Nanobody design against the transcriptional repressor SdpR

Target, SdpR from the Terrabacteria group (possibly one domain of the protein): MNDVFKALSDPTRRKILELLKQREMSAGEIASYFQISKPSISHHLAILKSCELVIDQREGQSIIYRLNMTVFQEAVKWIFDFCRKEEASHESEDAAFDSDVGPSDPTLR

Starting nanobody, numbered sequentially along the chain: QVQLQESGGGLVQAGGSLRLSCAASGHTDSLPNMGWFRQAPGKEREFVGAILLLDGSTSYADSVKDRFTISRDNAKNTVYLEMNNLKPEDTAVYYCAAARPGSTDRTDPSKYDYWGQGTQVTVSS

Structure prediction before any mutation:
């Protein structure tokens, strides 16, 4: 889990994940969207692969990358559960990062 | 799928300025970059500059670097080439092109799948 959040902290890696949300791509295809070198993109992909946020698969002579939605969803669930674990005591709000609404509507602020 | 149309070419005196436009239609938001190329009579097509569509960063051939500027208007799906301090050696047909994914060599015309018809720029001395 810590490795997943460390991987997500880099804006280039977040942009790579956004590209892969649209479709799967090779490292060369991903690199063509950025000013940085292909080895730098491959380094970012290795980090994303090591925490399993992306999966690679050989297709012919190319390695194709795609999102691992299970790992991504688990990270999102952890954040969601972390933010929500205090709801049993205090309800807070449907307005995302706004605290003017409690976790159950009638009980908080 | 992607169609490109250049406009804005013409005759201009040396030291003058000209702005070319490239209107794009189709699925251009899935492409990594667009580029400008030019071809003078008897010469091979040469790279002028490129713009990355993800972040708007630009690159230029050394011969035009301080004189030409590429920009885009996402709302109009249009890329521009602003050419300043024009010289007779800038005389050429100017082409707009869009790259397929897979190469970071934006100077290589063989990496571009979509081309406009070109617009003539003539710089008189």
């Amino acid at each position: 889990m810590n490795d997943v959040f460390k991987a997500l902290s880099d804006p280039t890696r977040r942009k790579i994940l956004e590209l892969l949300k649209q479709r799967e791509m090779s490292a060369g295809e991903i690199a063509s969207y950025f000013q940085i070198s292909k080895p730098s993109i491959s380094h970012h992909l290795a980090i994303l692969k090591s925490c399993e946020l992306v999966i690679d698969q050989r297709e012919g002579q190319s390695i194709i990358y795609r999102l691992n939605m299970t790992v991504f969803q688990e990270a999102v669930k952890w954040i969601f559960d972390f933010c929500r674990k205090e709801e049993a005591s205090h309800e807070s709000e449907d307005a995302a990062f706004d605290s003017d609404v409690g976790p159950s509507d009638p009980t908080l602020r | 799928q992607v169609q490109l149309q250049e406009s804005g070419g013409g005759l201009v005196q040396a030291g003058g300025s000209l702005r070319l436009s490239c209107a794009a239609s189709g699925h251009t938001d899935s492409l990594p970059n667009m580029g400008w190329f030019r071809q003078a009579p008897g010469k091979e097509r040469e790279f002028v500059g490129a713009i990355l569509l993800l972040d708007g960063s630009t690159s230029y051939a050394d011969s035009v670097k301080d004189r030409f500027t590429i920009s885009r208007d996402n709302a109009k799906n249009t890329v521009y080439l602003e050419m300043n301090n024009l010289k007779p050696e800038d005389t050429a047909v100017y082409y707009c092109a869009a790259a397929r994914p897979g190469s970071t060599d934006r100077t290589d015309p063989s990496k571009y799948d979509y081309w406009g018809q070109g617009t003539q720029v003539t710089v008189s001395s």

Every structure and binding outcome here comes from prediction, and none has been measured.

Candidate 1. The starting nanobody is the parent sequence, the best design so far, and it receives L31→Y in CDR1 and L54→I in CDR2. L31 only grazes target Y33, while L54 rests against target K15 and F34. For the binder carrying both changes, predicted association is strongly disfavored relative to the parent sequence. The model cannot place it reliably, so its contacts are unknown. Tyrosine adds bulk and isoleucine moves a branch next to the backbone, and either could spoil the fit.

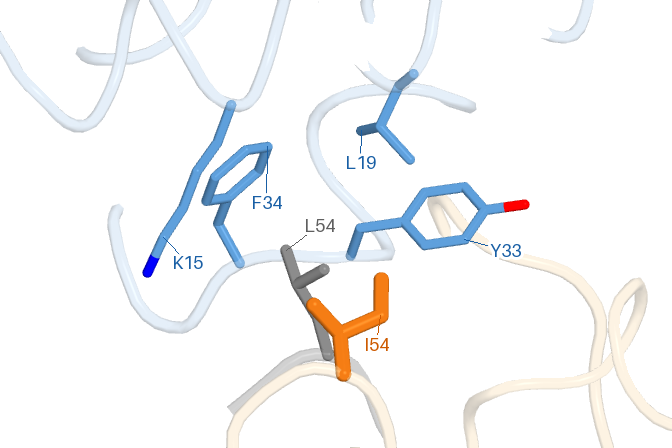
L54→I overlaid on the parent's pose near target K15, L19, Y33 and F34, with the old side chain gray, the new one orange and the target blue. Here and below, any dashes link polar atoms that lie close in one sampled model; the text follows the consensus of the predictions, so the two can differ.

Candidate 2. The change is P32→A in CDR1, where the proline ring lies against target S32 and Y33. It is predicted to destabilize the complex, and no dependable binding geometry emerges. Proline both supplies a nonpolar surface and restricts the backbone, so alanine probably gives up some contact and some loop rigidity.

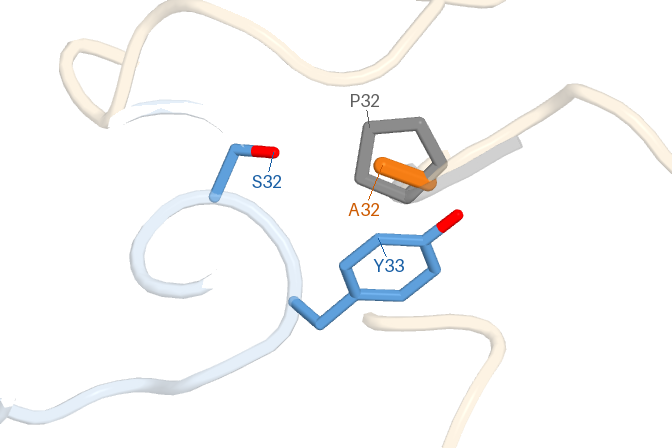
Binder P32→A beside target S32 and Y33.

Candidate 3. S30→Q in CDR1 comes with L52→P in CDR2. S30 makes a backbone hydrogen bond to target Y33, and L52 sits against target F34 and Q35. Carrying these changes, the binder is expected to attach less firmly. Its position on the target is uncertain. Proline could distort the start of CDR2 while removing leucine's reach, but the glutamine may also contribute.

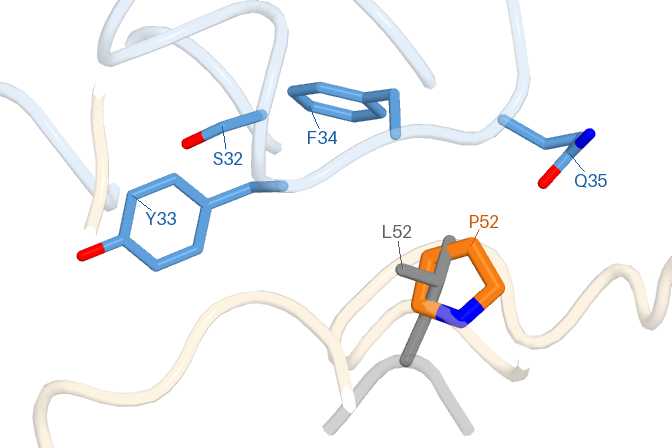
L52→P with target S32, Y33, F34 and Q35.

Candidate 4. The changes are P32→M and L52→H, replacing the residues that meet target S32 and Y33, and target F34 and Q35, respectively. This variant is predicted to bind far less avidly than the parent sequence, with no trustworthy placement. Methionine lacks proline's rigidity, and histidine brings a polar ring to a phenylalanine that had an aliphatic partner. Either may be responsible.

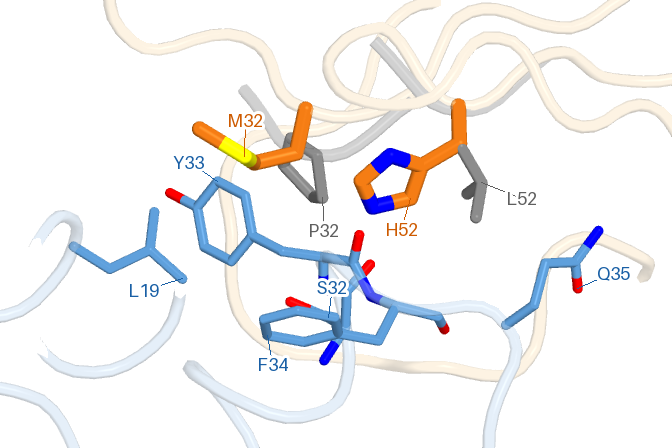
P32→M and L52→H overlaid on the parent's pose near target L19, S32, Y33, F34 and Q35.

Candidate 5. L31→I, P32→A and L52→I are made together. L31 brushes target Y33, P32 lies against target S32 and Y33, and L52 meets target F34 and Q35. Predicted binding worsens sharply, and the arrangement of the complex is unresolved. The loss exceeds that of P32→A alone, which suggests that one or both isoleucines add to the cost despite being as nonpolar as leucine.

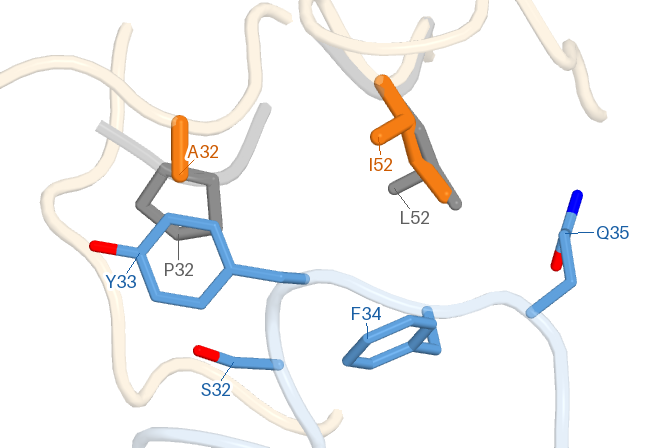
L52→I and P32→A overlaid on the parent's pose beside target S32, Y33, F34 and Q35.

Candidate 6. The changes are D29→L in CDR1 and D55→V in CDR2. Neither aspartate has a consistent contact with the target. For this binder, predicted association is favored over the parent sequence, and both changes are carried forward. L29 now lies against target R23, and V55 against target K15 and F34. Binder S30 gains backbone and side-chain hydrogen bonds to target Q22, and L54 reaches target L19. Nonpolar side chains plausibly extend the interface by covering the aromatic ring and the hydrocarbon stems of lysine and arginine, though the credit cannot be divided between the changes.

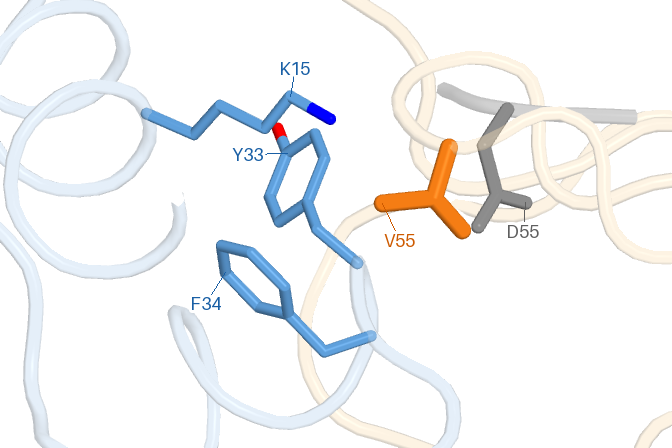
D55→V with target K15, Y33 and F34.

Candidate 7. L52→I is made alone, at the leucine that meets target F34 and Q35. The change is modelled as destabilizing the complex. I52 keeps those partners and adds target Y33, but binder L54 loses its own contact with Y33. Branching closer to the backbone may shift how CDR2 sits, so a new contact at one position can come at a neighbor's expense.

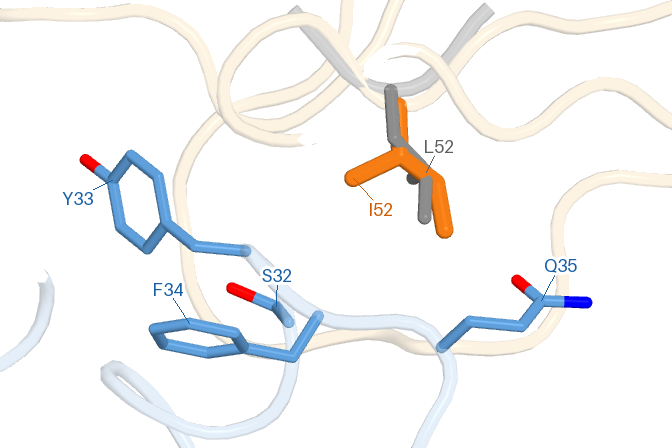
L52→I beside target S32, Y33, F34 and Q35.

Candidate 8. The change is S103→R in CDR3, where serine has only a glancing contact with target S32. Carrying it, the binder is expected to attach with about equal firmness, and the parent sequence stays as it is. The arginine is just as marginal a contact. Elsewhere, binder S57 gains a hydrogen bond to target Q35, while T104 loses touch with target S32. The long side chain probably finds room in solvent.

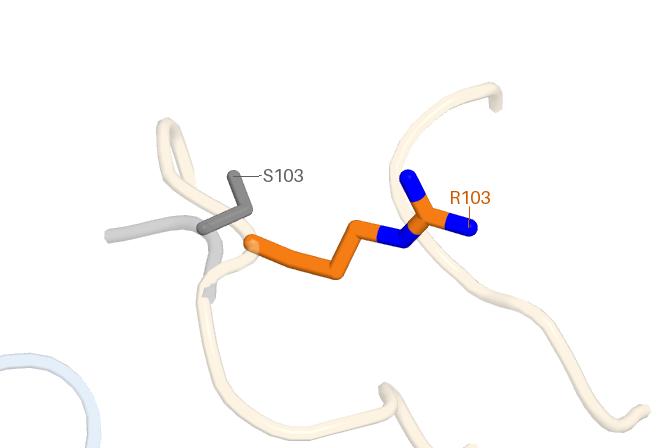
S103→R, with no target residue near enough to be drawn.

Candidate 9. R106→G removes a CDR3 side chain that hydrogen bonds to the backbone of target S32 and F34. The variant is predicted to bind much less avidly than the parent sequence and cannot be positioned with confidence. Arginine's guanidinium group is well suited to donating hydrogen bonds to exposed carbonyls, such as those at the end of a helix. Glycine offers no substitute and may also loosen the loop.

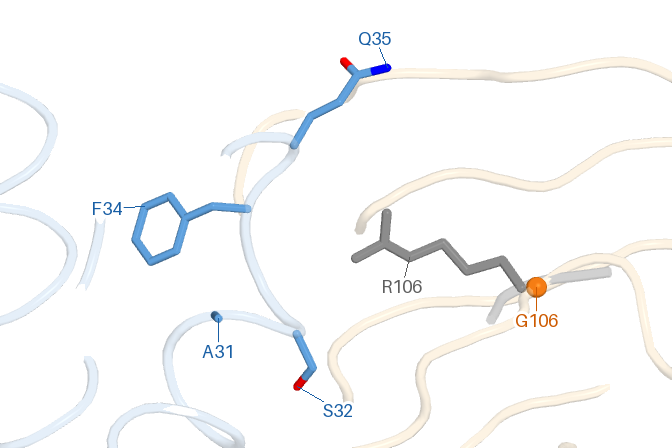
R106→G with target A31, S32, F34 and Q35.

Candidate 10. The change is S57→H in CDR2, where serine makes only faint contact with target Q35 in the current parent. Predicted binding improves, and H57 joins the parent sequence. The histidine rests against Q35. Its larger, flat, polar ring likely covers the glutamine better than serine can, while remaining compatible with an exposed loop.

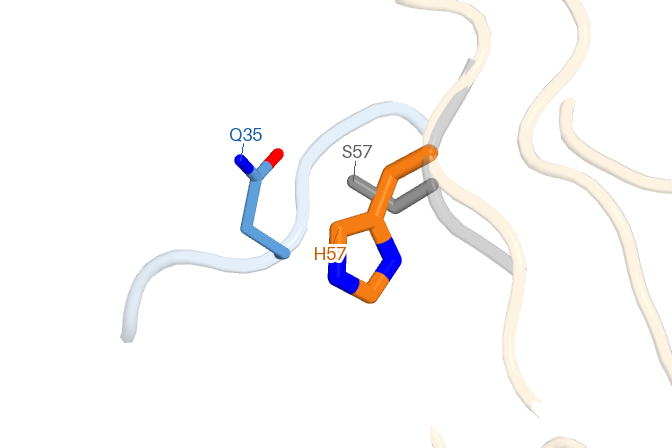
S57→H beside target Q35.

Candidate 11. L54→I is paired with H57→A. L54 by now contacts target K15, L19, Y33 and F34, and H57 contacts target Q35. For the binder carrying this pair, computed association is heavily disfavored relative to the parent sequence. I54 keeps K15, L19 and Y33 but loses F34, while A57 still meets Q35 with a much smaller side chain. Both the lost aromatic contact and the missing histidine ring are plausible causes.

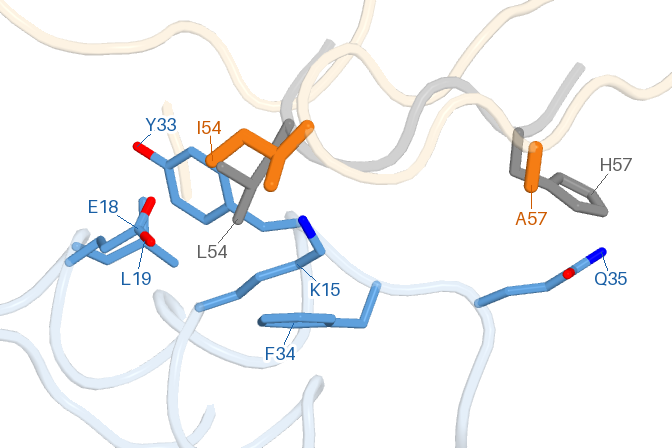
L54→I and H57→A among target K15, E18, L19, Y33, F34 and Q35.

Candidate 12. The changes are H57→N, at the contact with target Q35, and G102→E, at a CDR3 glycine whose backbone hydrogen bonds to target S32. Together they are predicted to destabilize the complex greatly, leaving no reliable picture of it. A side chain at 102 could obstruct the close backbone approach, and this one brings negative charge near target E29. The loss of the histidine ring may matter too.

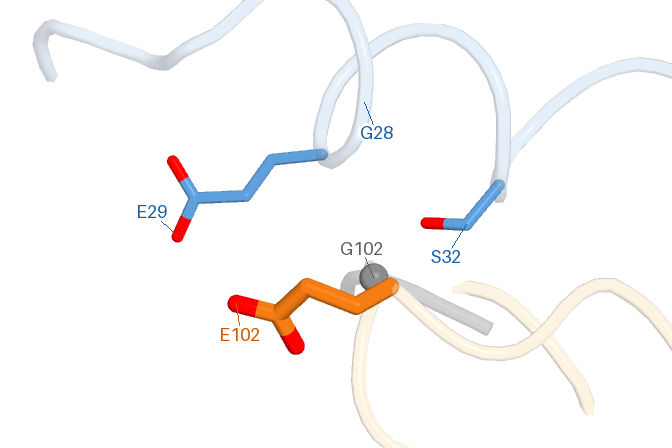
G102→E overlaid on the parent's pose near target G28, E29 and S32.

Candidate 13. L29→E replaces the binder leucine that lies against target Q22 and R23. Carrying this change, the binder is expected to attach less firmly. The glutamate only skims Q22 and forms no salt bridge with R23. Binder S30 loses its hydrogen bonds to Q22, although T104 gains contact with target A31. Leucine apparently holds CDR1 against this patch better than an acid does, even with an arginine nearby.

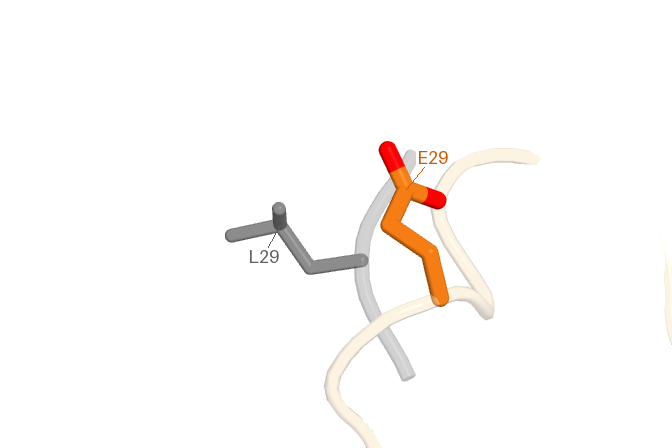
Binder L29→E, with the parent overlaid on the variant's pose and no target residue near enough to be drawn.

Candidate 14. L29→V, L54→I and R106→Y alter all three CDRs. L29 meets target Q22 and R23, L54 meets target K15, L19, Y33 and F34, and R106 bonds to the backbone of target S32 and F34. The variant is predicted to bind far less avidly than the parent sequence, and its docking is uncertain. Valine has less reach, isoleucine a different shape, and tyrosine no guanidinium group. Their separate effects are unknown.

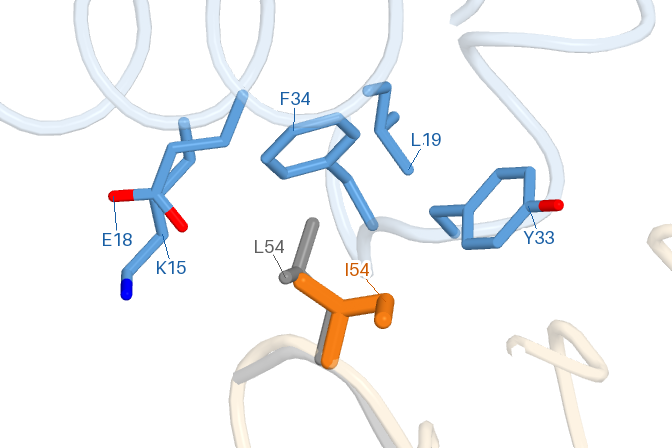
L54→I overlaid on the parent's pose near target K15, E18, L19, Y33 and F34.

Candidate 15. P101→Y and S103→Y both fall in CDR3. P101 sits against target E29 and Y33, while S103 grazes target S32. Predicted binding worsens markedly, and the model settles on no clear geometry. Since position 103 has accepted a large arginine, losing the compact, rigid proline is the likelier cause, although neither tyrosine is tested alone.

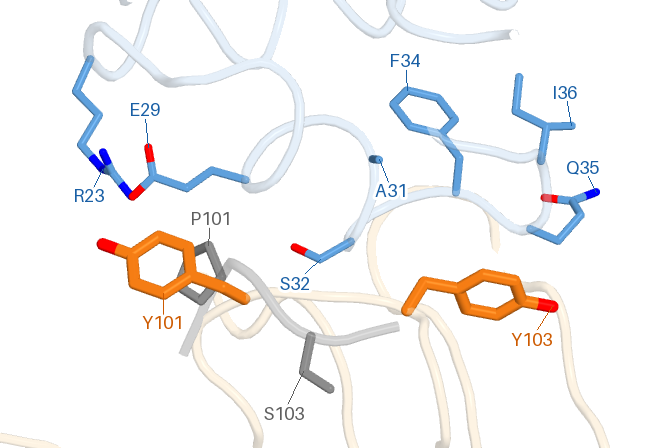
P101→Y and S103→Y overlaid on the parent's pose near target R23, E29, A31, S32, F34, Q35 and I36.

Candidate 16. The change is R106→T, at the arginine that bonds to the backbone of target S32 and F34. For this binder, predicted association is disfavored relative to the parent sequence. T106 makes no lasting contact with the target. Threonine can donate a hydrogen bond but is probably too short to span the gap. The contacts do not explain why the penalty is milder than with glycine.

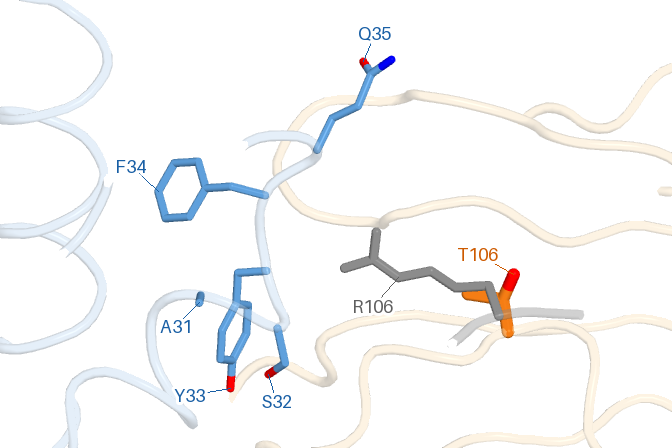
R106→T with target A31, S32, Y33, F34 and Q35.

Candidate 17. S30→I in CDR1 comes with A99→Q and R100→K in CDR3. S30 hydrogen bonds through its backbone to target Q22 and Y33, and through its side chain to Q22. A99 and R100 have no regular target partner. The combination is predicted to stabilize the complex, and all three changes enter the parent sequence. I30 keeps the backbone bonds and gives up the side-chain bond, while Q99 and K100 remain out of steady contact. These contacts do not explain the gain, and no single change can claim it.

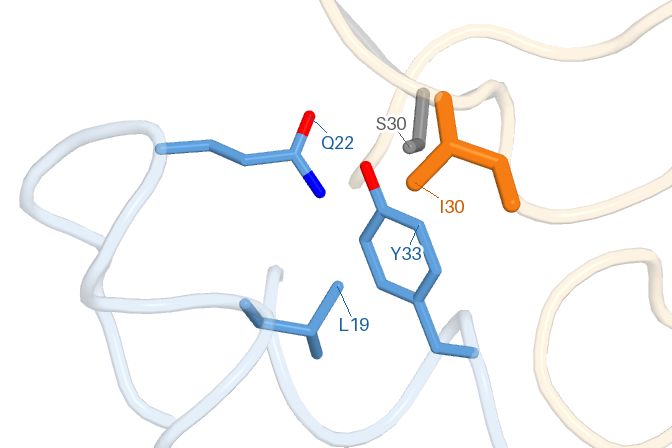
S30→I beside target L19, Q22 and Y33.

Candidate 18. The changes are L29→H, S103→L and R106→Y. L29 contacts target Q22 and R23, S103 brushes target S32, and R106 bonds to the backbone of target S32 and F34. Carrying all three, the binder is expected to attach much less firmly, and its placement is unreliable. Single replacements at 29 and 106 have already proved unfavorable in the model, so those positions are the stronger suspects.

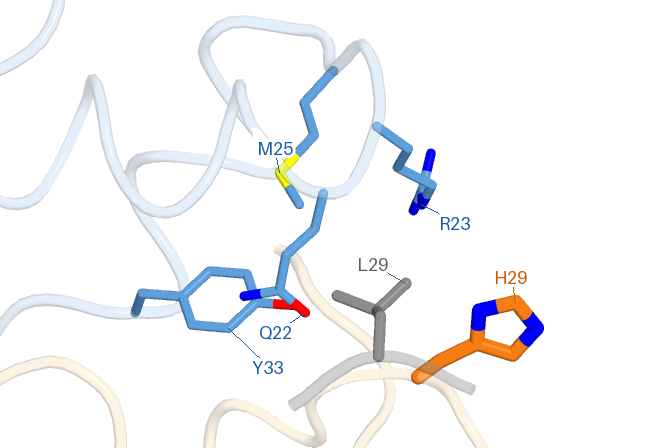
L29→H overlaid on the parent's pose near target Q22, R23, M25 and Y33.

Candidate 19. L52→G removes the side chain that rests against target F34 and Q35. The variant is predicted to bind far less avidly than the parent sequence, with no credible arrangement on the target. Glycine probably leaves a gap and makes CDR2 more flexible. Together with the isoleucine result, this suggests that both the bulk and the shape of leucine matter here.

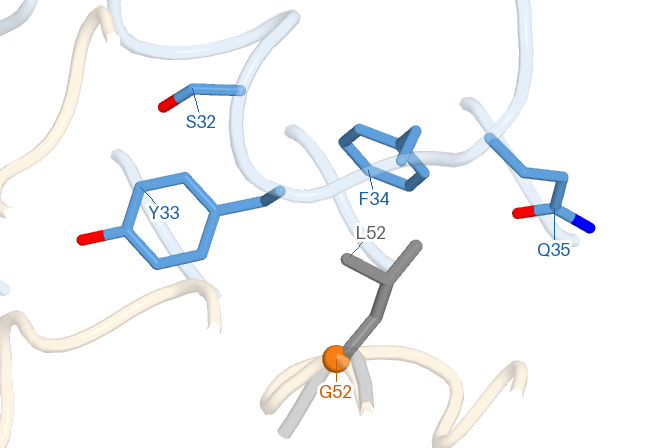
L52→G overlaid on the parent's pose near target S32, Y33, F34 and Q35.

The best design overall is candidate 17, which carries D29→L, S30→I, D55→V, S57→H, A99→Q and R100→K. Its predicted binding is far better than that of the starting nanobody, though the modelled interface is only moderately certain.

Final sequence: QVQLQESGGGLVQAGGSLRLSCAASGHTLILPNMGWFRQAPGKEREFVGAILLLVGHTSYADSVKDRFTISRDNAKNTVYLEMNNLKPEDTAVYYCAAQKPGSTDRTDPSKYDYWGQGTQVTVSS

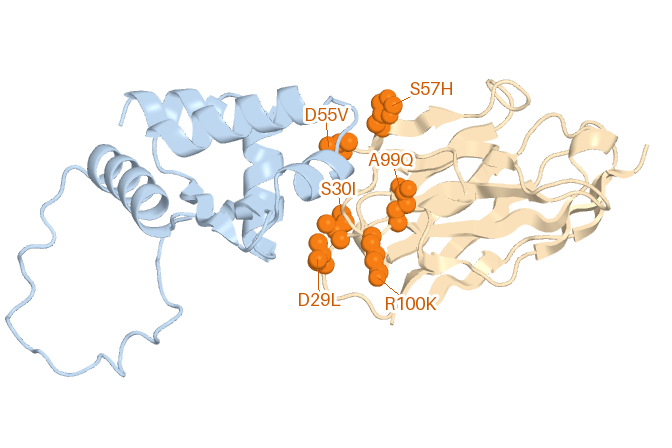
The whole final complex, with the target pale blue, the binder pale orange and the side chains that differ from the start as orange spheres.

The predictions favor a binder that surrounds target S32, Y33, F34 and Q35, where a helix gives way to a loop. In CDR2 they favor leucine at 52 against F34 and Q35, leucine at 54 against K15, L19, Y33 and F34, and a histidine ring at 57 against Q35. Valine at 55 adds nonpolar cover for F34, though it was introduced only alongside another change.

In CDR1 they favor leucine at 29 against target Q22 and R23, and proline at 32 against target S32 and Y33. Position 30 bonds to target Q22 and Y33 through its backbone and can do without serine's hydroxyl. In CDR3 the clearest preference is for arginine at 106, long enough to hydrogen bond to the backbone of target S32 and F34. P101, against target E29 and Y33, and G102 and T104, at target S32, are sensible to keep, though none is tested alone. Position 103 tolerates arginine without predicted benefit.

The predictions argue against shortening R106, removing the side chain at 52, trading P32 for alanine, or putting an acid at binder position 29. They also discourage treating isoleucine as equivalent to leucine: it is unfavorable alone at 52, and every combination containing it at 54 fares much worse than its parent.